Shaping a nanobody against a MORN repeat protein

How can a binder cover a surface where oily and charged side chains lie close together? This site on a MORN repeat protein from Nocardiopsis, formed mostly of strands and loops, poses that problem: burying nonpolar groups is favorable, but any polar group buried with them needs a partner to replace water.

The target sequence is: MRRVREEEVEYPDDTYTLLDGDLFTGEVVEYEDGVAVELTTYHEGIAEGPRLSWNEDGQLISQGYMGRLIGAVGPWHEWDRDGNLIREIVFDEAGNIRLIREWDAHGNFSGEEKRKPYRIPRSVRTGDRGPLRWR

The starting nanobody (VHH) is: EVQLVESGGGLVQPGGSLTLSCAASGSTRGILMTAWYRQAPGKKRELVAGIFSYGNTFYMDSVKGRFTISRDNAKNSVYLQMNSLRAEDTAVYYCAALKFSPLFTEYWGQGTLVTVSS

Co-folded model of the target and the binder:
């Protein structure tokens, strides 16, 4: 999989990512002071696949998956600087937040919120754009 | 940080129209969705309409065909065109943005009042 730096790509709008004028497929990484701080996976110019963020010490602080033309899908996880899981956000196939779970800095569960969907999943209607795309 | 400022609210007669604006400033790259919510007195805040960074839109059933959400990327602004207004549309309208960089964060504006009354 091709990996490029954020400054090598162009964002002509909020949707498409280009490399040398072409729709990009691969990973775009943003660096701060030589440390990767964000990685976004693209397929044919649109965010799709893993998305990760790190703090300035190179520790993973956020991880999740982008659905093509949907946004966040599935479970997303966030950690504090000590590596403790502090939040899980679960998105459905249409990108609705369905569940938020939180933990304190000692690993103790501290809260849960469930939400109803506001979008009808596209996969329910036609089956296209379902979660079955592999990378 | 993202700052959101709503404008365009006011008093309007039934059947009238208003356009609400939501201007975003700050670190606006990475906003995945911008949405309008509303809260009538004594009611829970409810989702009205939203627009994703990829241009896809959605509407609650009670506003479909009457309200239109749109975006102007050059101005970092999202608009809600409200037509055929009814008394039940009276509420404080809030703009909210969902951003994932570096952490999942919801940002909210201060609200703008829309009153639909004779």
């Amino acid at each position: 999989m091709r990996r490029v730096r954020e400054e090598e790509v162009e964002y002509p709008d909020d949707t498409y990512t280009l490399l040398d004028g072409d729709l990009f497929t691969g990973e775009v990484v943003e660096y701060e002071d030589g440390v990767a701080v964000e990685l976004t996976t693209y397929h044919e110019g649109i965010a799709e696949g893993p998305r990760l963020s790190w703090n300035e010490d190179g520790q993973l602080i956020s991880q999740g998956y982008m659905g093509r033309l949907i946004g966040a899908v599935g479970p997303w996880h966030e950690w504090d600087r000590d590596g403790n899981l502090i939040r899980e956000i679960v998105f459905d196939e249409a990108g609705n937040i369905r569940l938020i779970r939180e933990w304190d800095a000692h690993g103790n569960f501290s809260g849960e919120e469930k939400r109803k969907p506001y979008r009808i999943p596209r996969s329910v209607r036609t089956g296209d754009r379902g979660p079955l795309r592999w990378r | 940080e993202v700052q959101l400022v709503e404008s365009g609210g006011g008093l309007v007669q039934p059947g009238g129209s208003l356009t609400l604006s939501c201007a975003a400033s700050g670190s606006t790259r990475g906003i995945l969705m911008t949405a309008w919510y509303r809260q009538a007195p004594g009611k829970k805040r409810e989702l009205v309409a939203g627009i994703f960074s990829y241009g896809n839109t959605f509407y609650m059933d009670s506003v479909k065909g009457r309200f239109t959400i749109s975006r102007d990327n050059a101005k970092n602004s999202v608009y809600l065109q409200m037509n055929s207004l009814r008394a039940e549309d009276t509420a404080v309208y809030y703009c909210a943005a969902l951003k994932f960089s570096p952490l999942f964060t919801e940002y909210w504006g201060q609200g703008t009042l829309v009153t639909v009354s004779s």

All structures and outcomes here are computed, so each verdict describes a predicted interface that no experiment has checked. Numbering runs sequentially along each chain and follows no antibody scheme. Each mutant is made from, and compared with, the reference, meaning the best design so far.

1. Problem: What follows from changing P to G at position 102, in the binder's CDR3 loop? Solution: The edit is predicted to be strongly advantageous, and this mutant becomes the reference. P102 rests against target I61, whereas G102 makes a backbone hydrogen bond to target S53. The pose shifts: binder F52 and L98 reach target G95 and F91, while binder M33 and S101 let go of target Y118 and E38. Glycine may free the loop to settle in a way that rigid proline prevents.

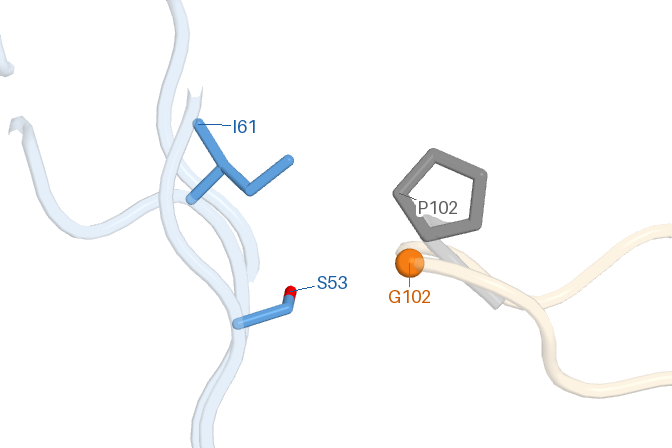
P to G at position 102 beside target S53 and I61, with the old side chain gray, the new orange and the target's residues blue. Each close-up shows one of several predicted models, with close polar atoms joined by dashes; the text follows the consensus of the predictions, so the two can differ.

2. Problem: How does G to Y at position 102 fare? Solution: It is predicted to be strongly damaging, so glycine stays. Tyrosine keeps the backbone bond to target S53, leans on target V37 and S53, and hydrogen bonds to target E30. However, neighboring binder L103 loses target I61, suggesting that the ring gains its contacts at the expense of the loop's fit.

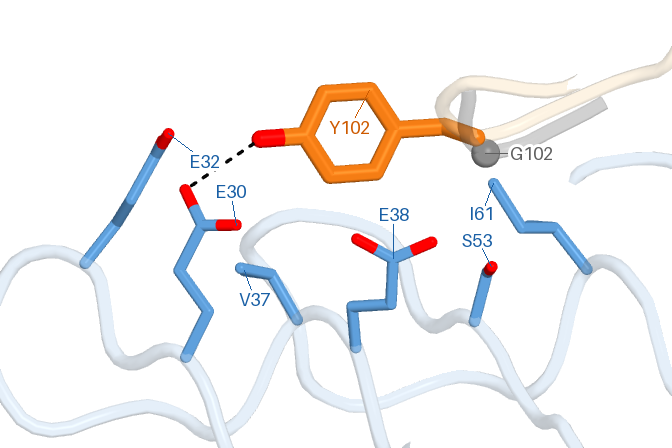
G to Y at position 102, with target E30, V37, S53 and I61 among the residues drawn.

3. Problem: Further along CDR3, what does F to P at position 104 do? Solution: This mutant is predicted to be severely damaging and is set aside. F104 nestles among target A72, W76, I89 and F91, while its backbone hydrogen bonds to target E78 and R87. With proline, the binder cannot be placed reliably. Losing both the aromatic ring and the backbone NH is a plausible cause.

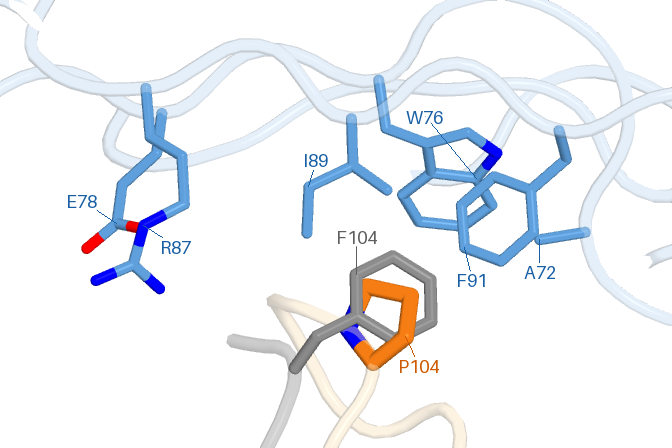
F to P at position 104, with target A72, W76, E78, R87, I89 and F91.

4. Problem: What about F to H at position 104? Solution: Histidine is also predicted to be strongly damaging. It holds none of phenylalanine's contacts steadily, and the binder moves. Binder G30, L32 and N73 find new partners, but binder F100, G102 and L103 lose target R51, S53 and I61, respectively. A smaller, more polar ring probably suits this hydrophobic patch poorly.

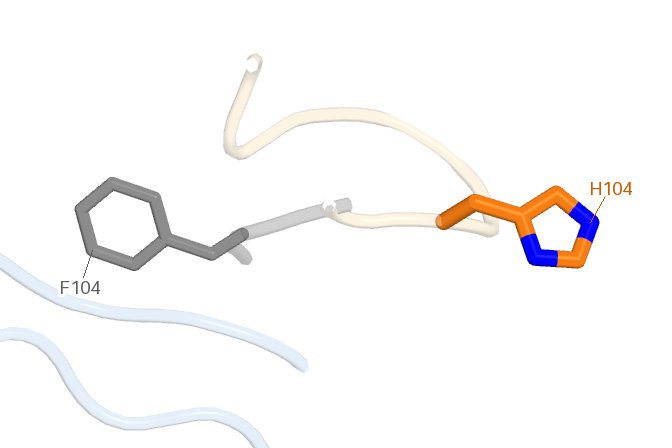
F to H at position 104, with the old binder laid onto the new pose and no target residue near enough to draw.

5. Problem: How does F to L at position 104 compare with the reference? Solution: The edit is predicted to be strongly damaging, and F104 remains. Leucine preserves the backbone bonds and still touches target W76, I89 and F91, but misses target A72. Elsewhere, binder F100 gains contact with target E38. So large a penalty suggests that the patch needs the reach and flat face of a ring as well as hydrophobicity.

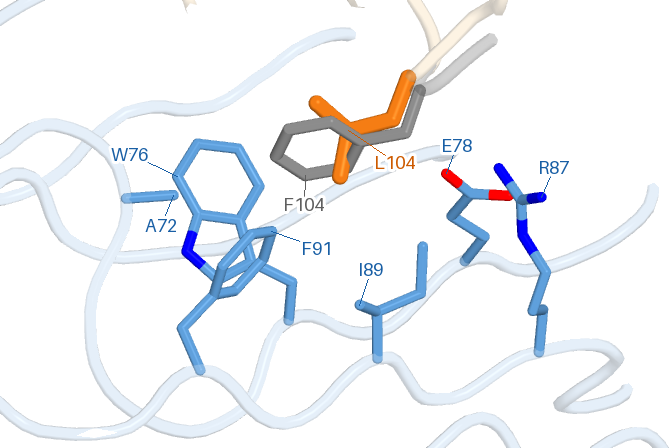
F to L at position 104, with target A72, W76, E78, R87, I89 and F91.

6. Problem: What is the effect of E to D at position 106, also in CDR3? Solution: It is predicted to be damaging, so glutamate is kept. E106 forms a salt bridge with target R115, while D106 has no lasting partner on the target. Aspartate carries the same charge on a chain one carbon shorter, so it probably falls short of the arginine.

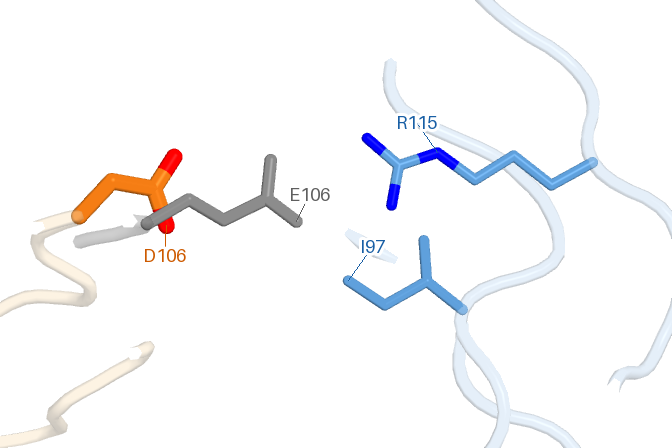
E to D at position 106, with target I97 and R115.

7. Problem: What happens with G to S at position 102? Solution: Serine is predicted to be strongly damaging. The reference bonds through its glycine backbone to target S53, but the mutant yields no dependable pose. Even a small side chain may crowd the loop or disfavor a backbone shape that glycine adopts easily.

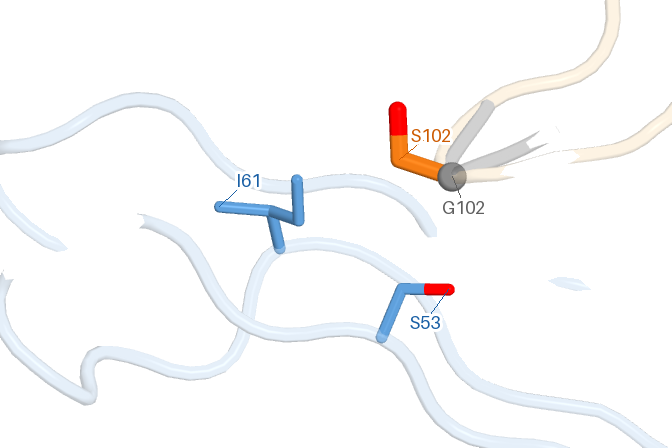
G to S at position 102, with target S53 and I61.

8. Problem: And G to N at position 102? Solution: This too is predicted to be severely damaging, leaving the reference unchanged. The binder's placement is again uncertain, so nothing can be said to replace glycine's bond to target S53. With proline, tyrosine, serine and asparagine all far behind, the likeliest reading is that this position favors having no side chain.

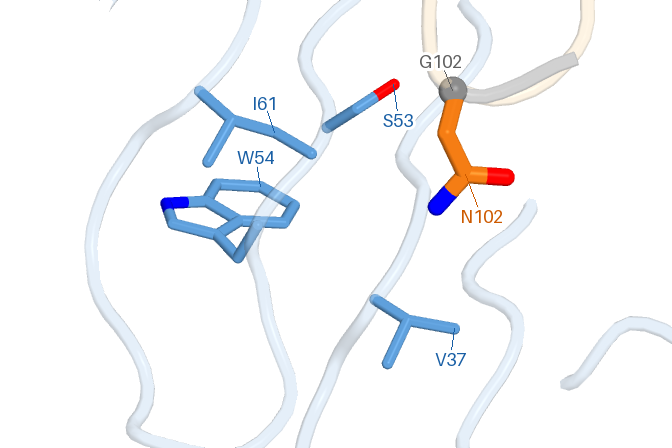
G to N at position 102, with target V37, S53, W54 and I61.

9. Problem: What comes of F to E at position 100, in CDR3? Solution: The edit is predicted to be damaging and is dropped. F100 lies against target R51, S62 and W76. Glutamate still touches R51 and W76 and adds a salt bridge to that arginine, but the pose shifts. Binder G102 trades target S53 for S62, binder F52 meets target R119, and binder L98 and L103 lose target F91 and I61. The charge pair apparently cannot repay the lost packing.

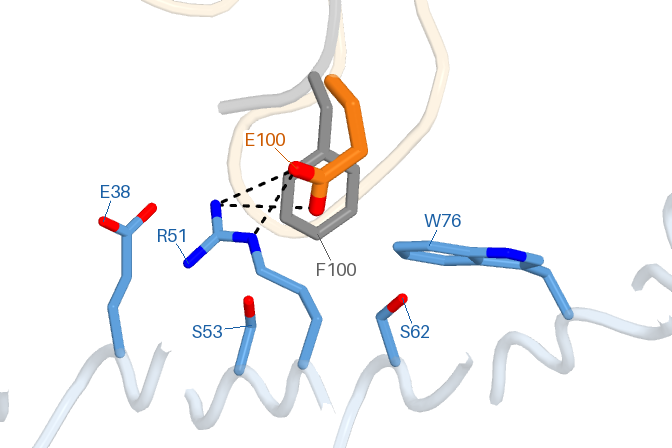
F to E at position 100, with target E38, R51, S53, S62 and W76.

10. Problem: What if M to Q at position 33, in CDR1, comes together with S to I at position 53, in CDR2? Solution: The pair is predicted to be advantageous, and both edits enter the reference. Neither old residue contacts the target consistently. Now Q33 hydrogen bonds to target N96, and I53 grazes target T15. Binder L32 also meets target M66, while binder Y54 gives up target I70 and bonds to the backbone of target A47. The new hydrogen bonds may help, but neither edit can be credited alone.

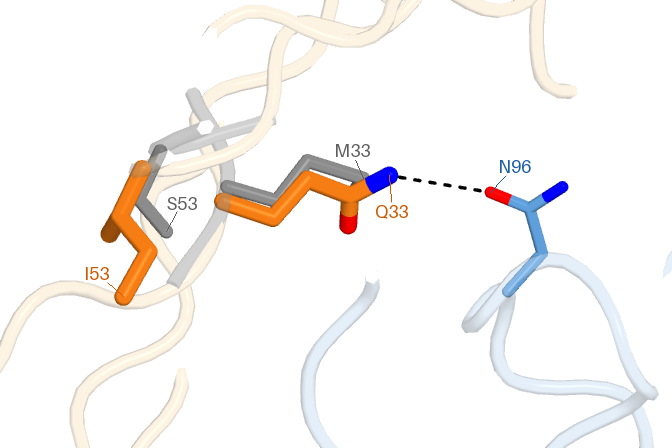
M to Q at position 33 and S to I at position 53, with target N96.

11. Problem: In CDR2, how does F to N at position 58 turn out? Solution: It is predicted to be tolerated, with no real change, so the reference stands. The ring's contact with target N96 gives way to a hydrogen bond with the same residue, seemingly an even exchange.

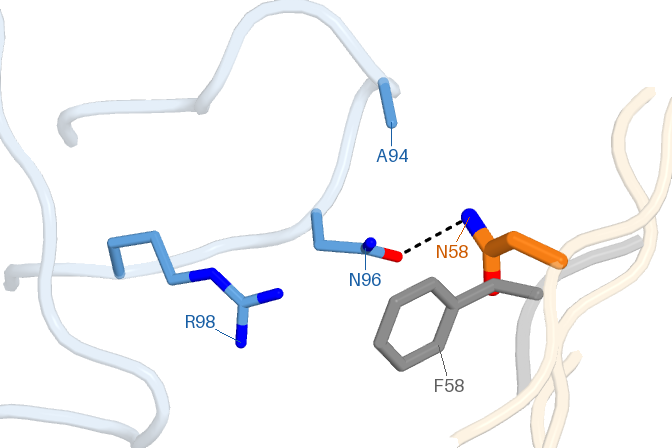
F to N at position 58, with target A94, N96 and R98.

12. Problem: What does the same substitution do elsewhere in CDR2, as F to N at position 52? Solution: Here it is predicted to be advantageous, giving a new reference. F52 sits against target G95, whereas N52 hydrogen bonds to the backbone of target L69 and I70. Binder Q33 gains a bond to the backbone of target G95. In the binder's framework, Y37 meets target R115 and L47 pairs backbones with target K116. Binder Y54 and L98 lose target A47 and I97, respectively. A small amide probably suits the target loop's available backbone groups better than a ring does.

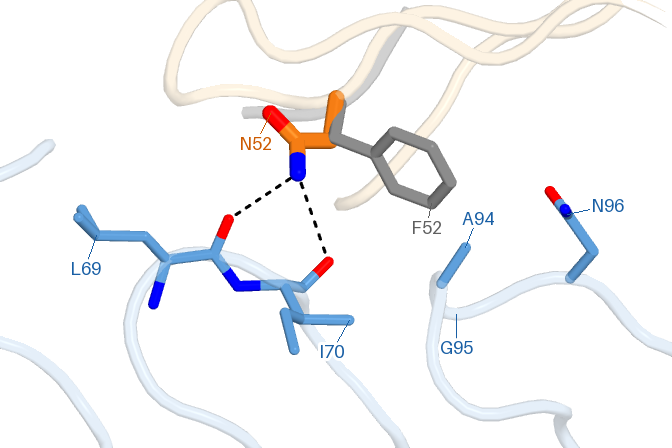
F to N at position 52, with target L69, I70, A94, G95 and N96.

13. Problem: What results from Y to I at position 54, in the same loop? Solution: Isoleucine is predicted to be strongly damaging, and tyrosine stays. Y54 spans target T15, I46 and L69, but I54 reaches only L69. The shorter, branched side chain seems unable to bridge these separate stretches of the target.

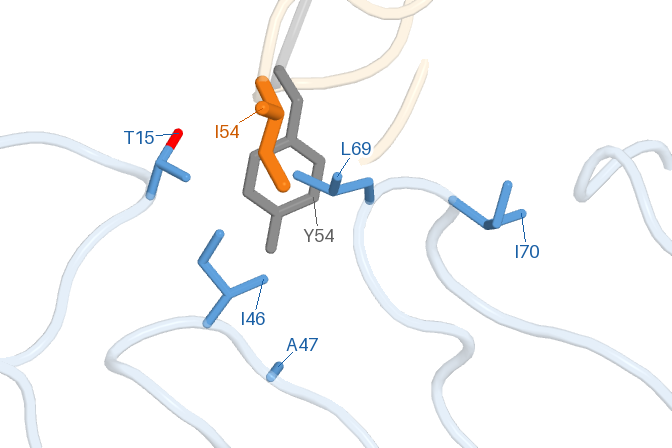
Y to I at position 54, with target T15, I46, A47, L69 and I70.

14. Problem: Where does F to T at position 58 leave the design? Solution: It stays about level, as the edit is predicted to be tolerated, and F58 is retained. Like asparagine, threonine replaces packing against target N96 with a hydrogen bond, suggesting that either kind of contact serves here.

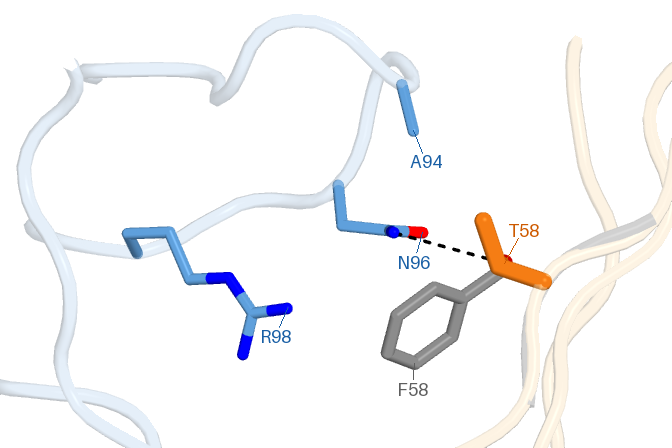
F to T at position 58, with target A94, N96 and R98.

15. Problem: How does the design respond to I to F at position 53? Solution: The mutant is predicted to be tolerated, roughly matching the reference without replacing it. I53 only brushes target D14 and T15, while F53 settles against D14. A nonpolar ring probably gains little from lying beside an acidic residue.

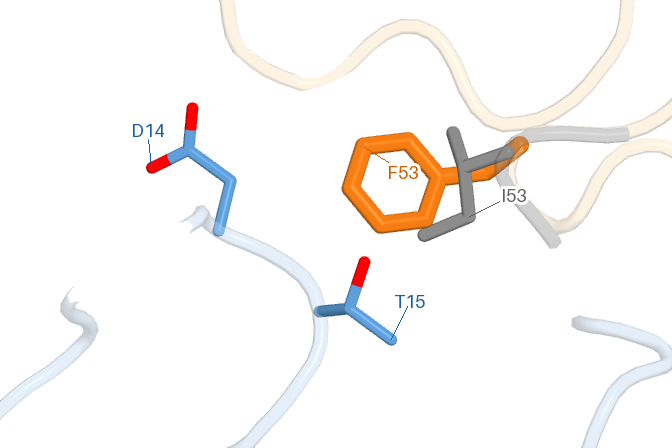
I to F at position 53, with target D14 and T15.

16. Problem: Back in CDR3, what about F to W at position 104? Solution: Tryptophan is predicted to be tolerated, making little difference, and the reference keeps F104. W104 covers the same target A72, W76, I89 and F91 and preserves the backbone bonds to target E78 and R87. Set beside proline, histidine and leucine, this suggests a need for a large, hydrophobic aromatic side chain.

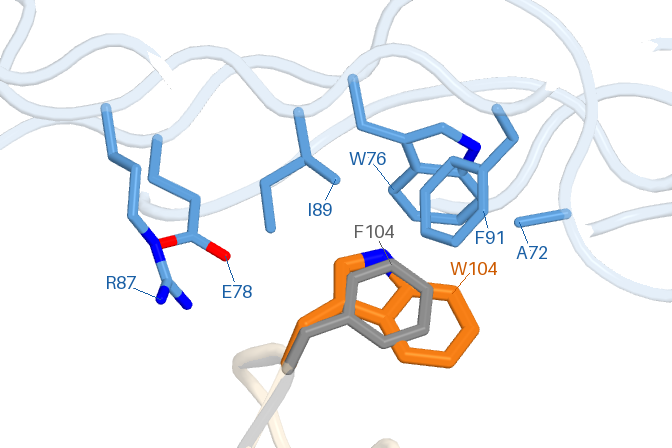
F to W at position 104, with target A72, W76, E78, R87, I89 and F91.

The best design overall is mutant 12, which carries M to Q at position 33, F to N at position 52, S to I at position 53 and P to G at position 102. Its interface is modelled with confidence and is predicted to be far better than that of the start.

Its sequence is: EVQLVESGGGLVQPGGSLTLSCAASGSTRGILQTAWYRQAPGKKRELVAGINIYGNTFYMDSVKGRFTISRDNAKNSVYLQMNSLRAEDTAVYYCAALKFSGLFTEYWGQGTLVTVSS

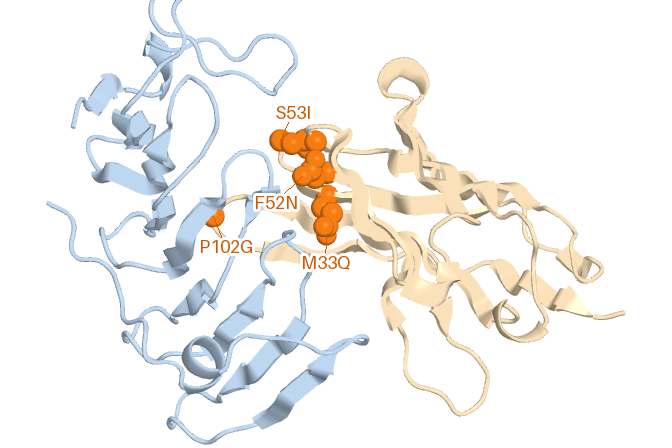
The whole final complex, with the target pale blue, the binder pale orange and the side chains that differ from the start as orange spheres.

What, then, does this target want from a binder? In CDR3, the predictions favor glycine at 102, beside target S53, and phenylalanine or tryptophan at 104, on the hydrophobic patch of target A72, W76, I89 and F91. They also favor phenylalanine at 100, against target R51 and W76, and the full length of glutamate at 106, for target R115.

In CDR2, they favor asparagine at 52, bonding to the backbone of target L69 and I70, and tyrosine at 54, spanning target T15, I46 and L69. Binder Q33 and I53 are supported as a pair, although position 53 also accepts phenylalanine. Binder position 58 takes either a ring or a small polar group.

The predictions argue against any side chain at binder position 102, smaller residues at 54 and 104, a shorter acid at 106 and an acid at 100. A new hydrogen bond or salt bridge appears to be a poor bargain when it unsettles the packing of CDR3.